Side-chain replacements in a minibinder against ClpS

The target was the gammaproteobacterial ATP-dependent Clp protease adapter protein ClpS: MSNLELFRLSLEKEGEEQEGDLDVAVVPEKTRLAPPPMYQVLLLNDDFTPMDFVVEVLGKFFSMPEEKATQIMLMVHTQGKAVCGVYSKDVAETKAQQVNEYSRENDHPLLCKTEKAN

The starting design was a 93-residue minibinder: SEMKRIARQMVDIVREFNDNPGLSDEERAALIARHDALVRQFVELRKSDPELRELMPEEAIRQFEEEPLELNPKTGKLPKSVAFEWAEWLLAQ

Predicted complex (target, then binder):
Amino acid sequence: MSNLELFRLSLEKEGEEQEGDLDVAVVPEKTRLAPPPMYQVLLLNDDFTPMDFVVEVLGKFFSMPEEKATQIMLMVHTQGKAVCGVYSKDVAETKAQQVNEYSRENDHPLLCKTEKAN
Amino acid sequence: SEMKRIARQMVDIVREFNDNPGLSDEERAALIARHDALVRQFVELRKSDPELRELMPEEAIRQFEEEPLELNPKTGKLPKSVAFEWAEWLLAQ
């Protein structure tokens, strides 16, 4: 066994290695943190917000071309809600806040929410 | 490692942007350009590393490419993007 191997084993046992059981000191495997979750942004139907306003919102805040925005608006109307996009938590919350504030500025009750995607 | 070095630079740029409201428009544009270049490097290194490909879902990487870096218009701050959250996650490992 070389002097380098003895020195390395000494460092692993004394300071930074915790779990050299009875053999070669192995750096303990750290528990992996959960990966960052994704969030959905949802629009909810109401009886008062004009359909054209919903299409505008989808284009403005979710970068949807008009045909897709119309399809999503129809889903909101017929199904009560629709997913507008999937983002990080902070981006999803920012988009929902922007949509809600824009809606209130234009005197509409349109509601945008976030939900964890899984 | 190289991935962690890139991840730290990505995080530091967002903090520099958000902590310094007196930056000029030119300084802000330069920070965003540097951040975007680091994101591209991060994505390329992920593609070449089988362990990272397994850990980072393709859906998350697709969001890096599809989600432009946009300011919160009320605060003038950059939100924590998908790329930022994965950079933080990597640094915490």
């Amino acid at each position: 066994m070389s002097n380098l191997e003895l020195f390395r084993l000494s460092l692993e046992k004394e300071g930074e290695e915790q779990e050299g059981d009875l053999d070669v000191a192995v750096v303990p495997e750290k528990t992996r943190l959960a990966p960052p979750p994704m969030y959905q942004v949802l629009l909810l139907n109401d009886d008062f917000t004009p359909m054209d306003f919903v299409v505008e919102v989808l284009g403005k805040f979710f970068s949807m071309p008009e045909e897709k925005a119309t399809q999503i608006m129809l889903m909101v109307h017929t199904q009560g809600k629709a997913v507008c996009g999937v983002y990080s938590k902070d981006v999803a919350e920012t988009k929902a806040q922007q949509v809600n504030e824009y809606s209130r500025e234009n005197d509409h009750p349109l509601l945008c929410k976030t939900e964890k995607a899984n | 490692s190289e991935m962690k070095r890139i991840a730290r630079q990505m995080v530091d740029i967002v903090r520099e942007f958000n902590d310094n409201p007196g930056l000029s428009d030119e300084e802000r544009a330069a920070l965003i350009a540097r951040h975007d270049a680091l994101v591209r490097q991060f994505v390329e290194l992920r593609k070449s590393d089988p362990e990272l490909r397994e850990l980072m879902p393709e859906e998350a990487i697709r969001q890096f490419e599809e989600e432009p870096l946009e300011l919160n218009p009320k605060t003038g701050k950059l939100p924590k993007s998908v790329a930022f959250e994965w950079a933080e996650w990597l640094l915490a490992q």

The site on ClpS comprised a loop from Arg32 to Met38, a strand and turn from Val86 to Ser88, and a helix face from Asp90 to Glu101. The binder laid its fifth helix, bearing Trp86 and Trp89, against target Pro35 and Pro36, while the long loop preceding it followed the target helix. All structures and binding changes described here were computed, not measured.

Replacing proline 79 with arginine, in the binder's long loop, was predicted to destabilize the complex severely. The proline had rested against target Asp90 and Val91, and the mutant could not be placed reliably. A long, charged side chain probably suited the surface around Val91 poorly, despite the aspartate nearby.

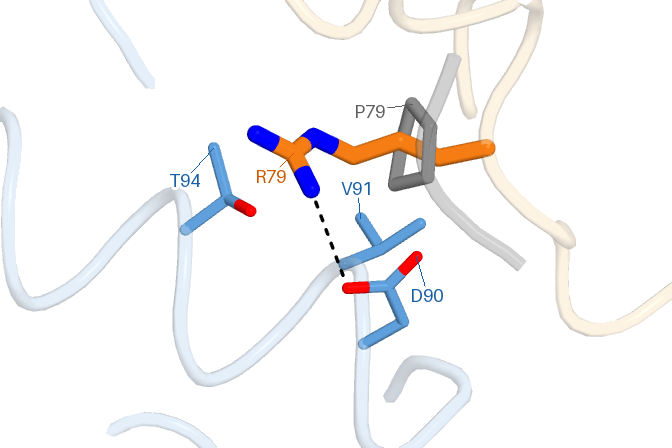
Proline 79 to arginine, with the old side chain gray, the new one orange, and target Asp90, Val91 and Thr94 blue. Only one of the repeated predictions is pictured each time, with dashes for its possible hydrogen bonds; some don't hold up in repeat predictions, and the text doesn't count them.

Proline 79 to glutamate was predicted to be strongly deleterious, and again no dependable binding mode emerged. Since both charges fared badly, the likelier problem was putting any charge at a nonpolar contact.

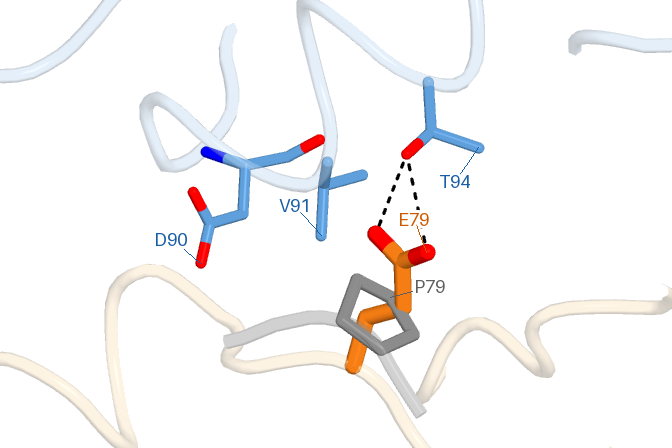
Proline 79 to glutamate, beside target Asp90, Val91 and Thr94.

Alanine 92 to leucine, in the fifth helix, was predicted to be neutral. The leucine packed against target Leu33, which the alanine had only grazed, but the added contact brought no evident benefit and was not kept.

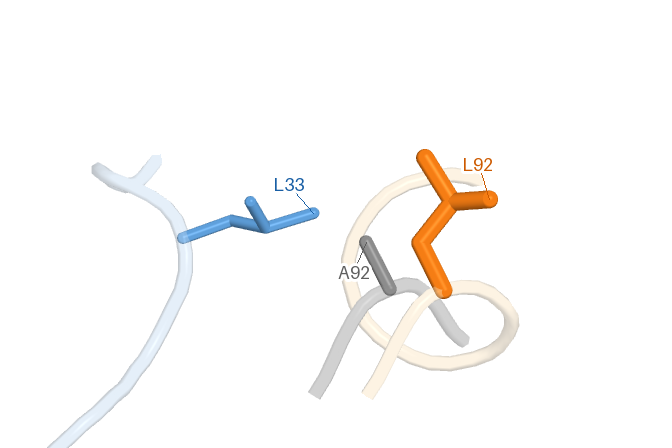
Alanine 92 to leucine, beside target Leu33.

Glutamate 85 to valine, in the same helix, was predicted to stabilize the complex. Both side chains lay against target Pro36 and Ser88, so the gain plausibly came from covering the proline ring without taking a carboxylate away from water. Although binder Trp89 lost its packing against target Leu33, this became the best design so far.

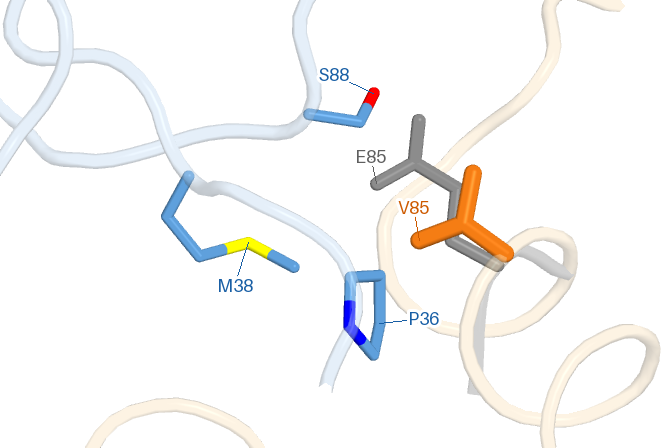
Glutamate 85 to valine near target Pro36, Met38 and Ser88, with the old binder superposed on the new pose.

The mutant carrying leucine 55 to lysine, in the third helix, was predicted to bind more weakly. The leucine had leaned on target Arg32, whereas the lysine found no lasting partner, perhaps because like charges repel. The binder shifted: its Glu67 took over from Glu70 in pairing with target Lys95, and its Lys74 lost a salt bridge to target Glu101.

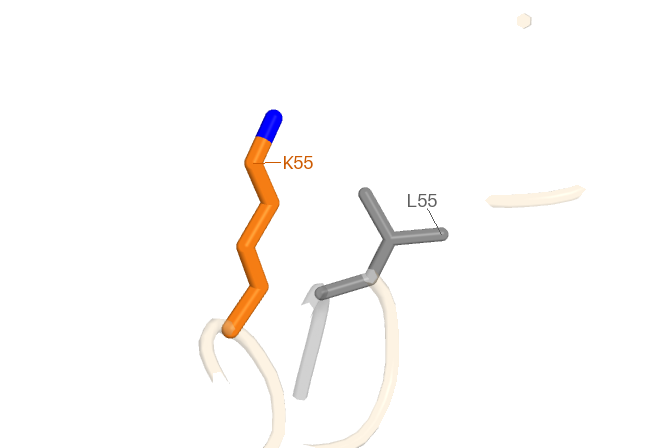
Leucine 55 to lysine, with the old binder superposed on the new pose and no target residue near enough to draw.

Proline 79 to leucine was predicted to be beneficial. In the best design so far the proline touched only target Val91, while the leucine spanned Asp90, Val91 and Thr94. Taken with the charged replacements, this suggested that the helix face welcomed a larger side chain provided it was hydrophobic. Leu79 was carried forward with Val85.

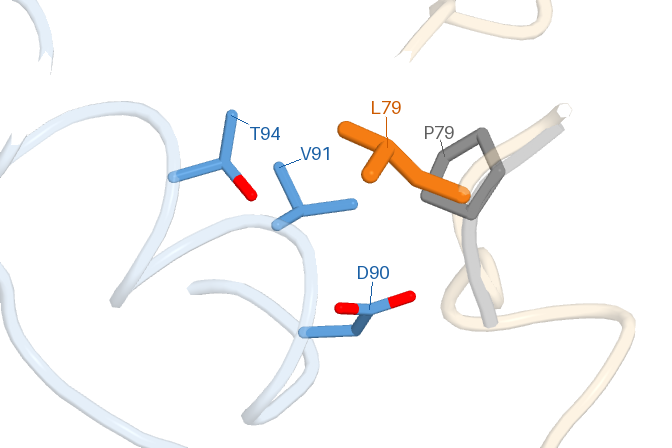
Proline 79 to leucine, beside target Asp90, Val91 and Thr94.

Leucine 55 to phenylalanine together with lysine 80 to valine was predicted to destabilize the complex greatly. Phe55 still lay against target Arg32. In the long loop, Val80 kept the backbone hydrogen bonds to target Ser88 and Asp90 and added contact with Asn3. The binder moved, and its Val85 left target Ser88, but these modest differences did not explain so large a penalty or show which replacement caused it.

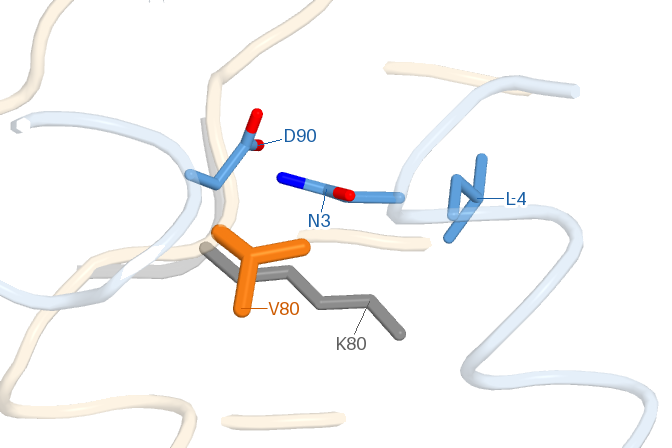
Lysine 80 to valine near target Asn3, Leu4 and Asp90, with the old binder superposed on the new pose.

Combining serine 81 to leucine with tryptophan 89 to glutamine was predicted to be highly deleterious, leaving the binder's placement uncertain. Ser81, in the loop, had only brushed target Ser88 and Val91. Trp89 had packed against target Arg32, Pro35 and Pro36 and hydrogen-bonded to the backbone of Leu33 and Ala34. Losing that broad ring was a plausible cause, though the bulkier Leu81 may have contributed.

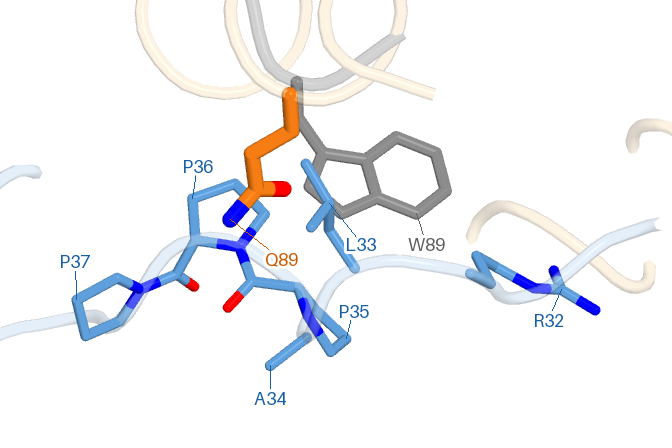
Tryptophan 89 to glutamine beside target Arg32 through Pro37, with the mutant superposed on the earlier pose.

Proline 57 to glycine was predicted to leave binding essentially unchanged. Neither residue at this binder loop position engaged the target consistently, and the proline stayed.

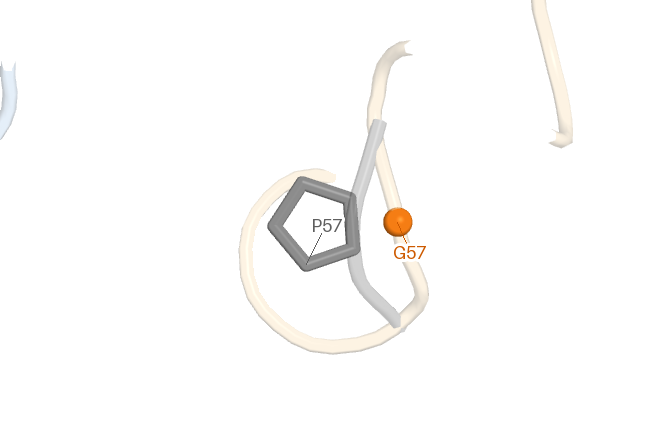
Proline 57 to glycine, with no target residue near enough to draw.

With lysine 74 to histidine and tryptophan 89 to methionine, the design was predicted to bind more weakly. In the long loop, the salt bridge to target Glu101 gave way to hydrogen bonds with Gln97 and Glu101. Met89 touched target Leu33 and Pro36 but lacked the tryptophan's bonds to the target backbone. As the binder shifted, its Leu55 gained a main-chain hydrogen bond with target Leu33, and its Gln63 lost one to the backbone of target Val86. Either replacement could have been responsible.

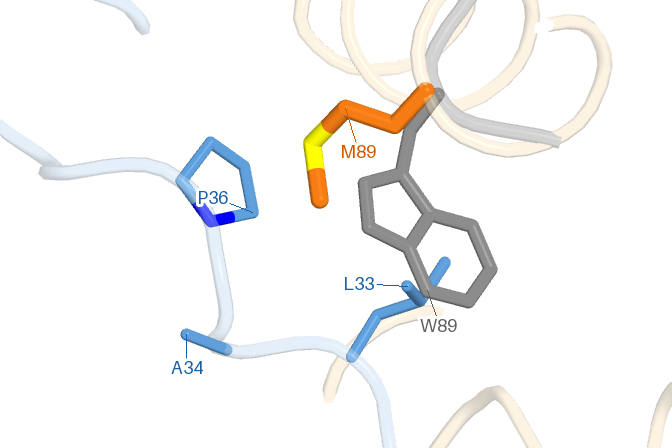
Tryptophan 89 to methionine near target Leu33, Ala34 and Pro36, with the old binder superposed on the new pose.

Glutamate 51 to methionine, paired with leucine 79 to valine, was predicted to destabilize the complex. Glu51, in the third helix, had formed a salt bridge with target Arg32, and the methionine offered no stable contact in return. Val79 still reached target Asp90, Val91 and Thr94. The lost charge pair may have been the cost, although the shorter valine may also have packed less fully.

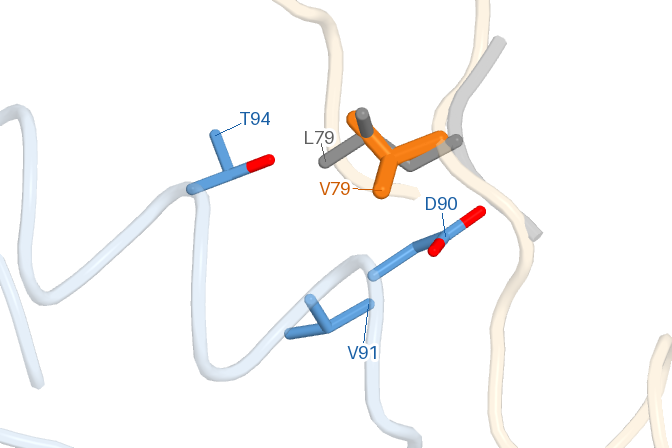
Leucine 79 to valine, beside target Asp90, Val91 and Thr94.

The mutant with aspartate 36 to glutamate and valine 82 to alanine was predicted to bind more tightly. Binder position 36, in the second helix, had no persistent target contact either way. In the fifth helix, Ala82 kept contact with target Met38 but gave up Tyr87 and Ser88. The binder resettled, its Glu67 now hydrogen-bonding to the backbone and side chain of target Ser88, and its Gln63 trading the bond to target Val86 for packing against Met38. The smaller alanine may have allowed this seating, though neither replacement was tested alone. Both joined the best design so far.

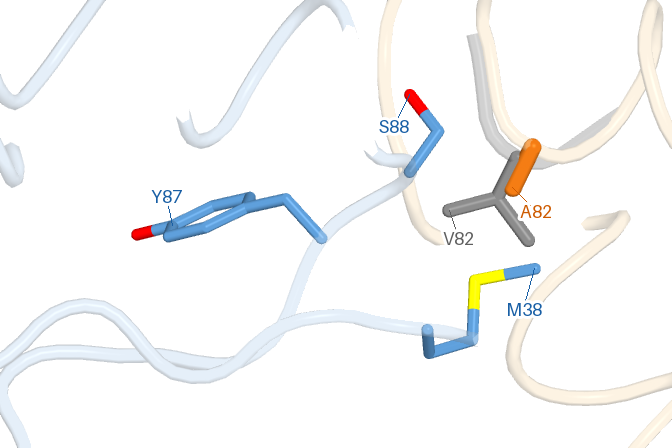
Valine 82 to alanine, beside target Met38, Tyr87 and Ser88.

Glutamate 70 to isoleucine, in the long loop, was predicted to be deleterious. A salt bridge with target Lys95 was exchanged for packing against Val91, and binder Pro73 slipped off target Thr94 as the pose changed. The hydrophobic contact apparently did not repay the lost charge pair.

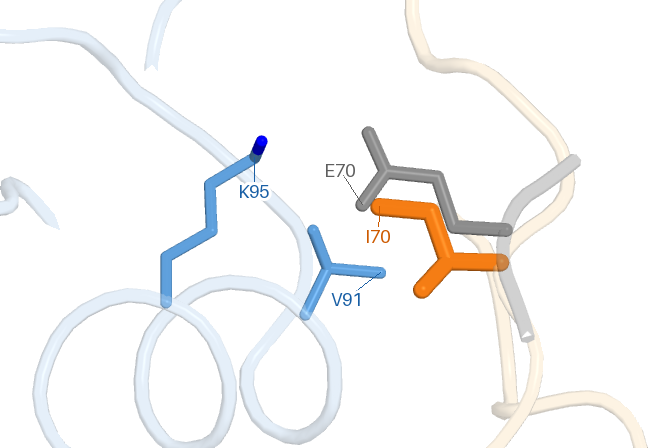
Glutamate 70 to isoleucine, beside target Val91 and Lys95.

Glutamate 67 to tyrosine with serine 81 to arginine, both in that loop, was predicted to weaken binding. The tyrosine stayed against target Tyr87 but lost the contact with Val91 and the hydrogen bonds to Ser88. Arg81, like the serine, hardly reached the target. The binder shifted, drawing its Leu79 away from target Asp90. The missing hydrogen bonds offered the simplest explanation, without ruling out a role for the arginine.

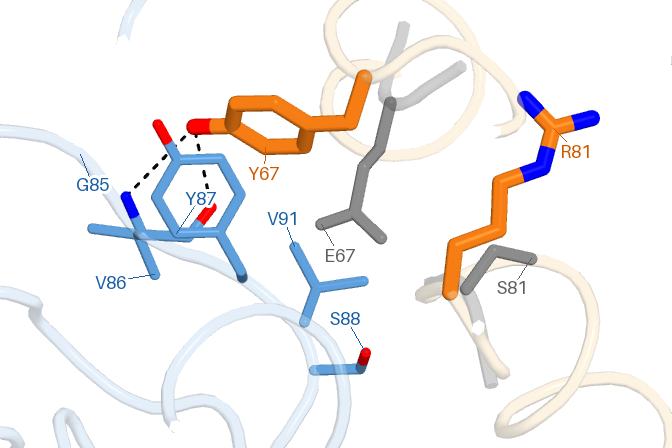
Glutamate 67 to tyrosine and serine 81 to arginine near target Tyr87, Ser88 and Val91, with the old binder superposed on the new pose.

In the third helix, glutamate 54 to lysine was predicted to destabilize the complex. The charge reversal removed a salt bridge with target Arg32, and in the altered pose binder Pro73 left target Thr94. As at position 55, a positive charge seemed unwelcome near this arginine.

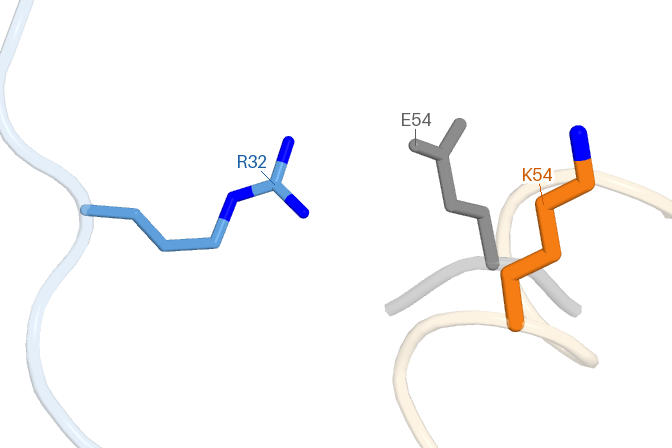
Glutamate 54 to lysine, beside target Arg32.

Leucine 55 to phenylalanine plus glutamate 70 to phenylalanine was predicted to be deleterious. Phe55 retained contact with target Arg32, while Phe70 lay across target Val91 and Lys95 with no charge to offer the lysine. The binder moved, regaining earlier contacts through Gln63 and Val85 but losing the hydrogen bonds from its Glu67 to target Ser88.

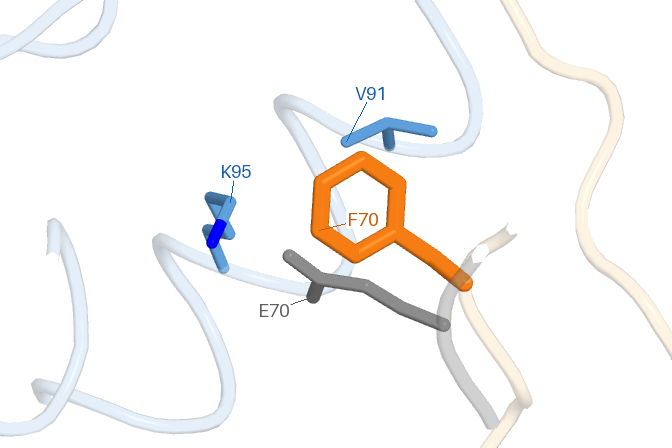
Glutamate 70 to phenylalanine, beside target Val91 and Lys95.

With glutamine 93 to arginine at its C terminus, the binder was predicted to bind more weakly. The glutamine had hydrogen-bonded to the backbone of target Leu33, which the arginine merely skimmed in a shifted pose. Losing that bond, perhaps compounded by repulsion from target Arg32, could account for the result.

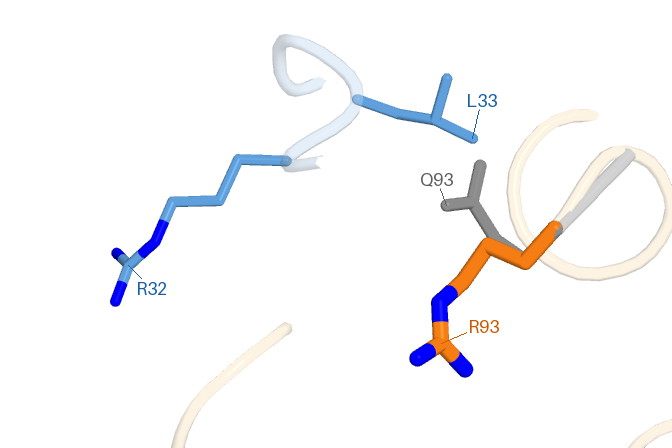
Glutamine 93 to arginine, beside target Arg32 and Leu33.

Glutamate 70 to phenylalanine on its own was predicted to destabilize the complex. Packing against target Val91 and Lys95 again replaced the salt bridge, and the binder shifted its Pro73 off target Thr94. Phe70 was thus unfavorable even without Phe55, and its agreement with isoleucine suggested that this position needed its negative charge.

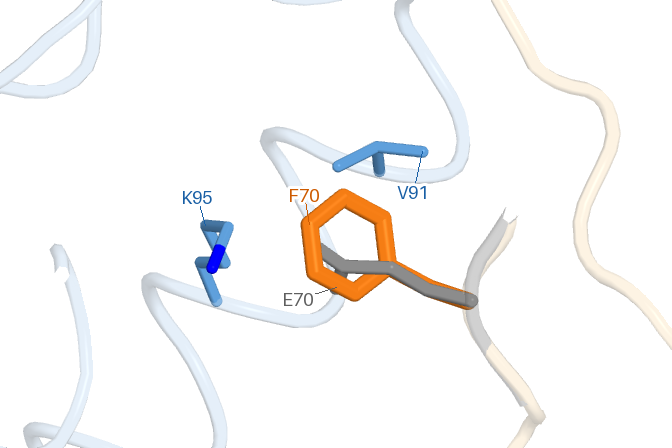
Glutamate 70 to phenylalanine, with target Val91 and Lys95.

The best design overall combined aspartate 36 to glutamate, proline 79 to leucine, valine 82 to alanine and glutamate 85 to valine. It was predicted to bind far more tightly than the starting design, with a confidently modelled interface.

Its sequence was: SEMKRIARQMVDIVREFNDNPGLSDEERAALIARHEALVRQFVELRKSDPELRELMPEEAIRQFEEEPLELNPKTGKLLKSAAFVWAEWLLAQ

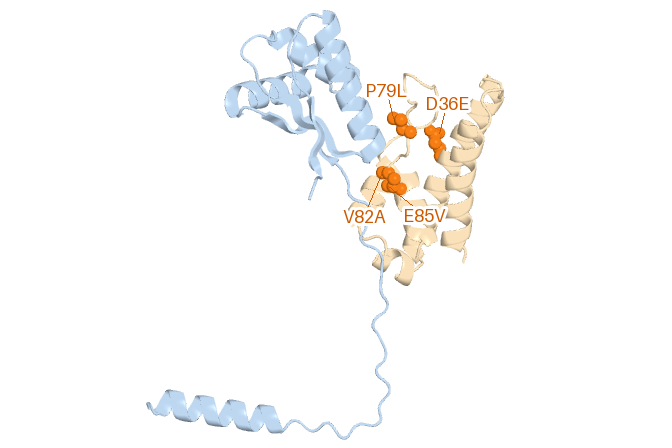
The final complex, with ClpS pale blue, the binder pale orange, and side chains that differ from the start as orange spheres.

Against ClpS, the predictions favored hydrophobic packing flanked by matched charges. The binder did best with leucine at 79 over target Val91 and Thr94, valine at 85 on target Pro36, and tryptophans at 86 and 89 over target Pro35 and Pro36, although Trp86 was never varied and Trp89 only in pairs. Alanine at 82 was favored in company with Glu36. Polar anchoring came from binder Glu67 and the Lys80 backbone at target Ser88, and from binder Trp89 and Gln93 at the backbone of target Leu33. Around these, binder Glu54, Glu70 and Lys74 paired with target Arg32, Lys95 and Glu101, respectively. The predictions argued against either charge at binder position 79, positive side chains at 54, 55 or 93, and trading the salt bridge at 70 for hydrophobic contact.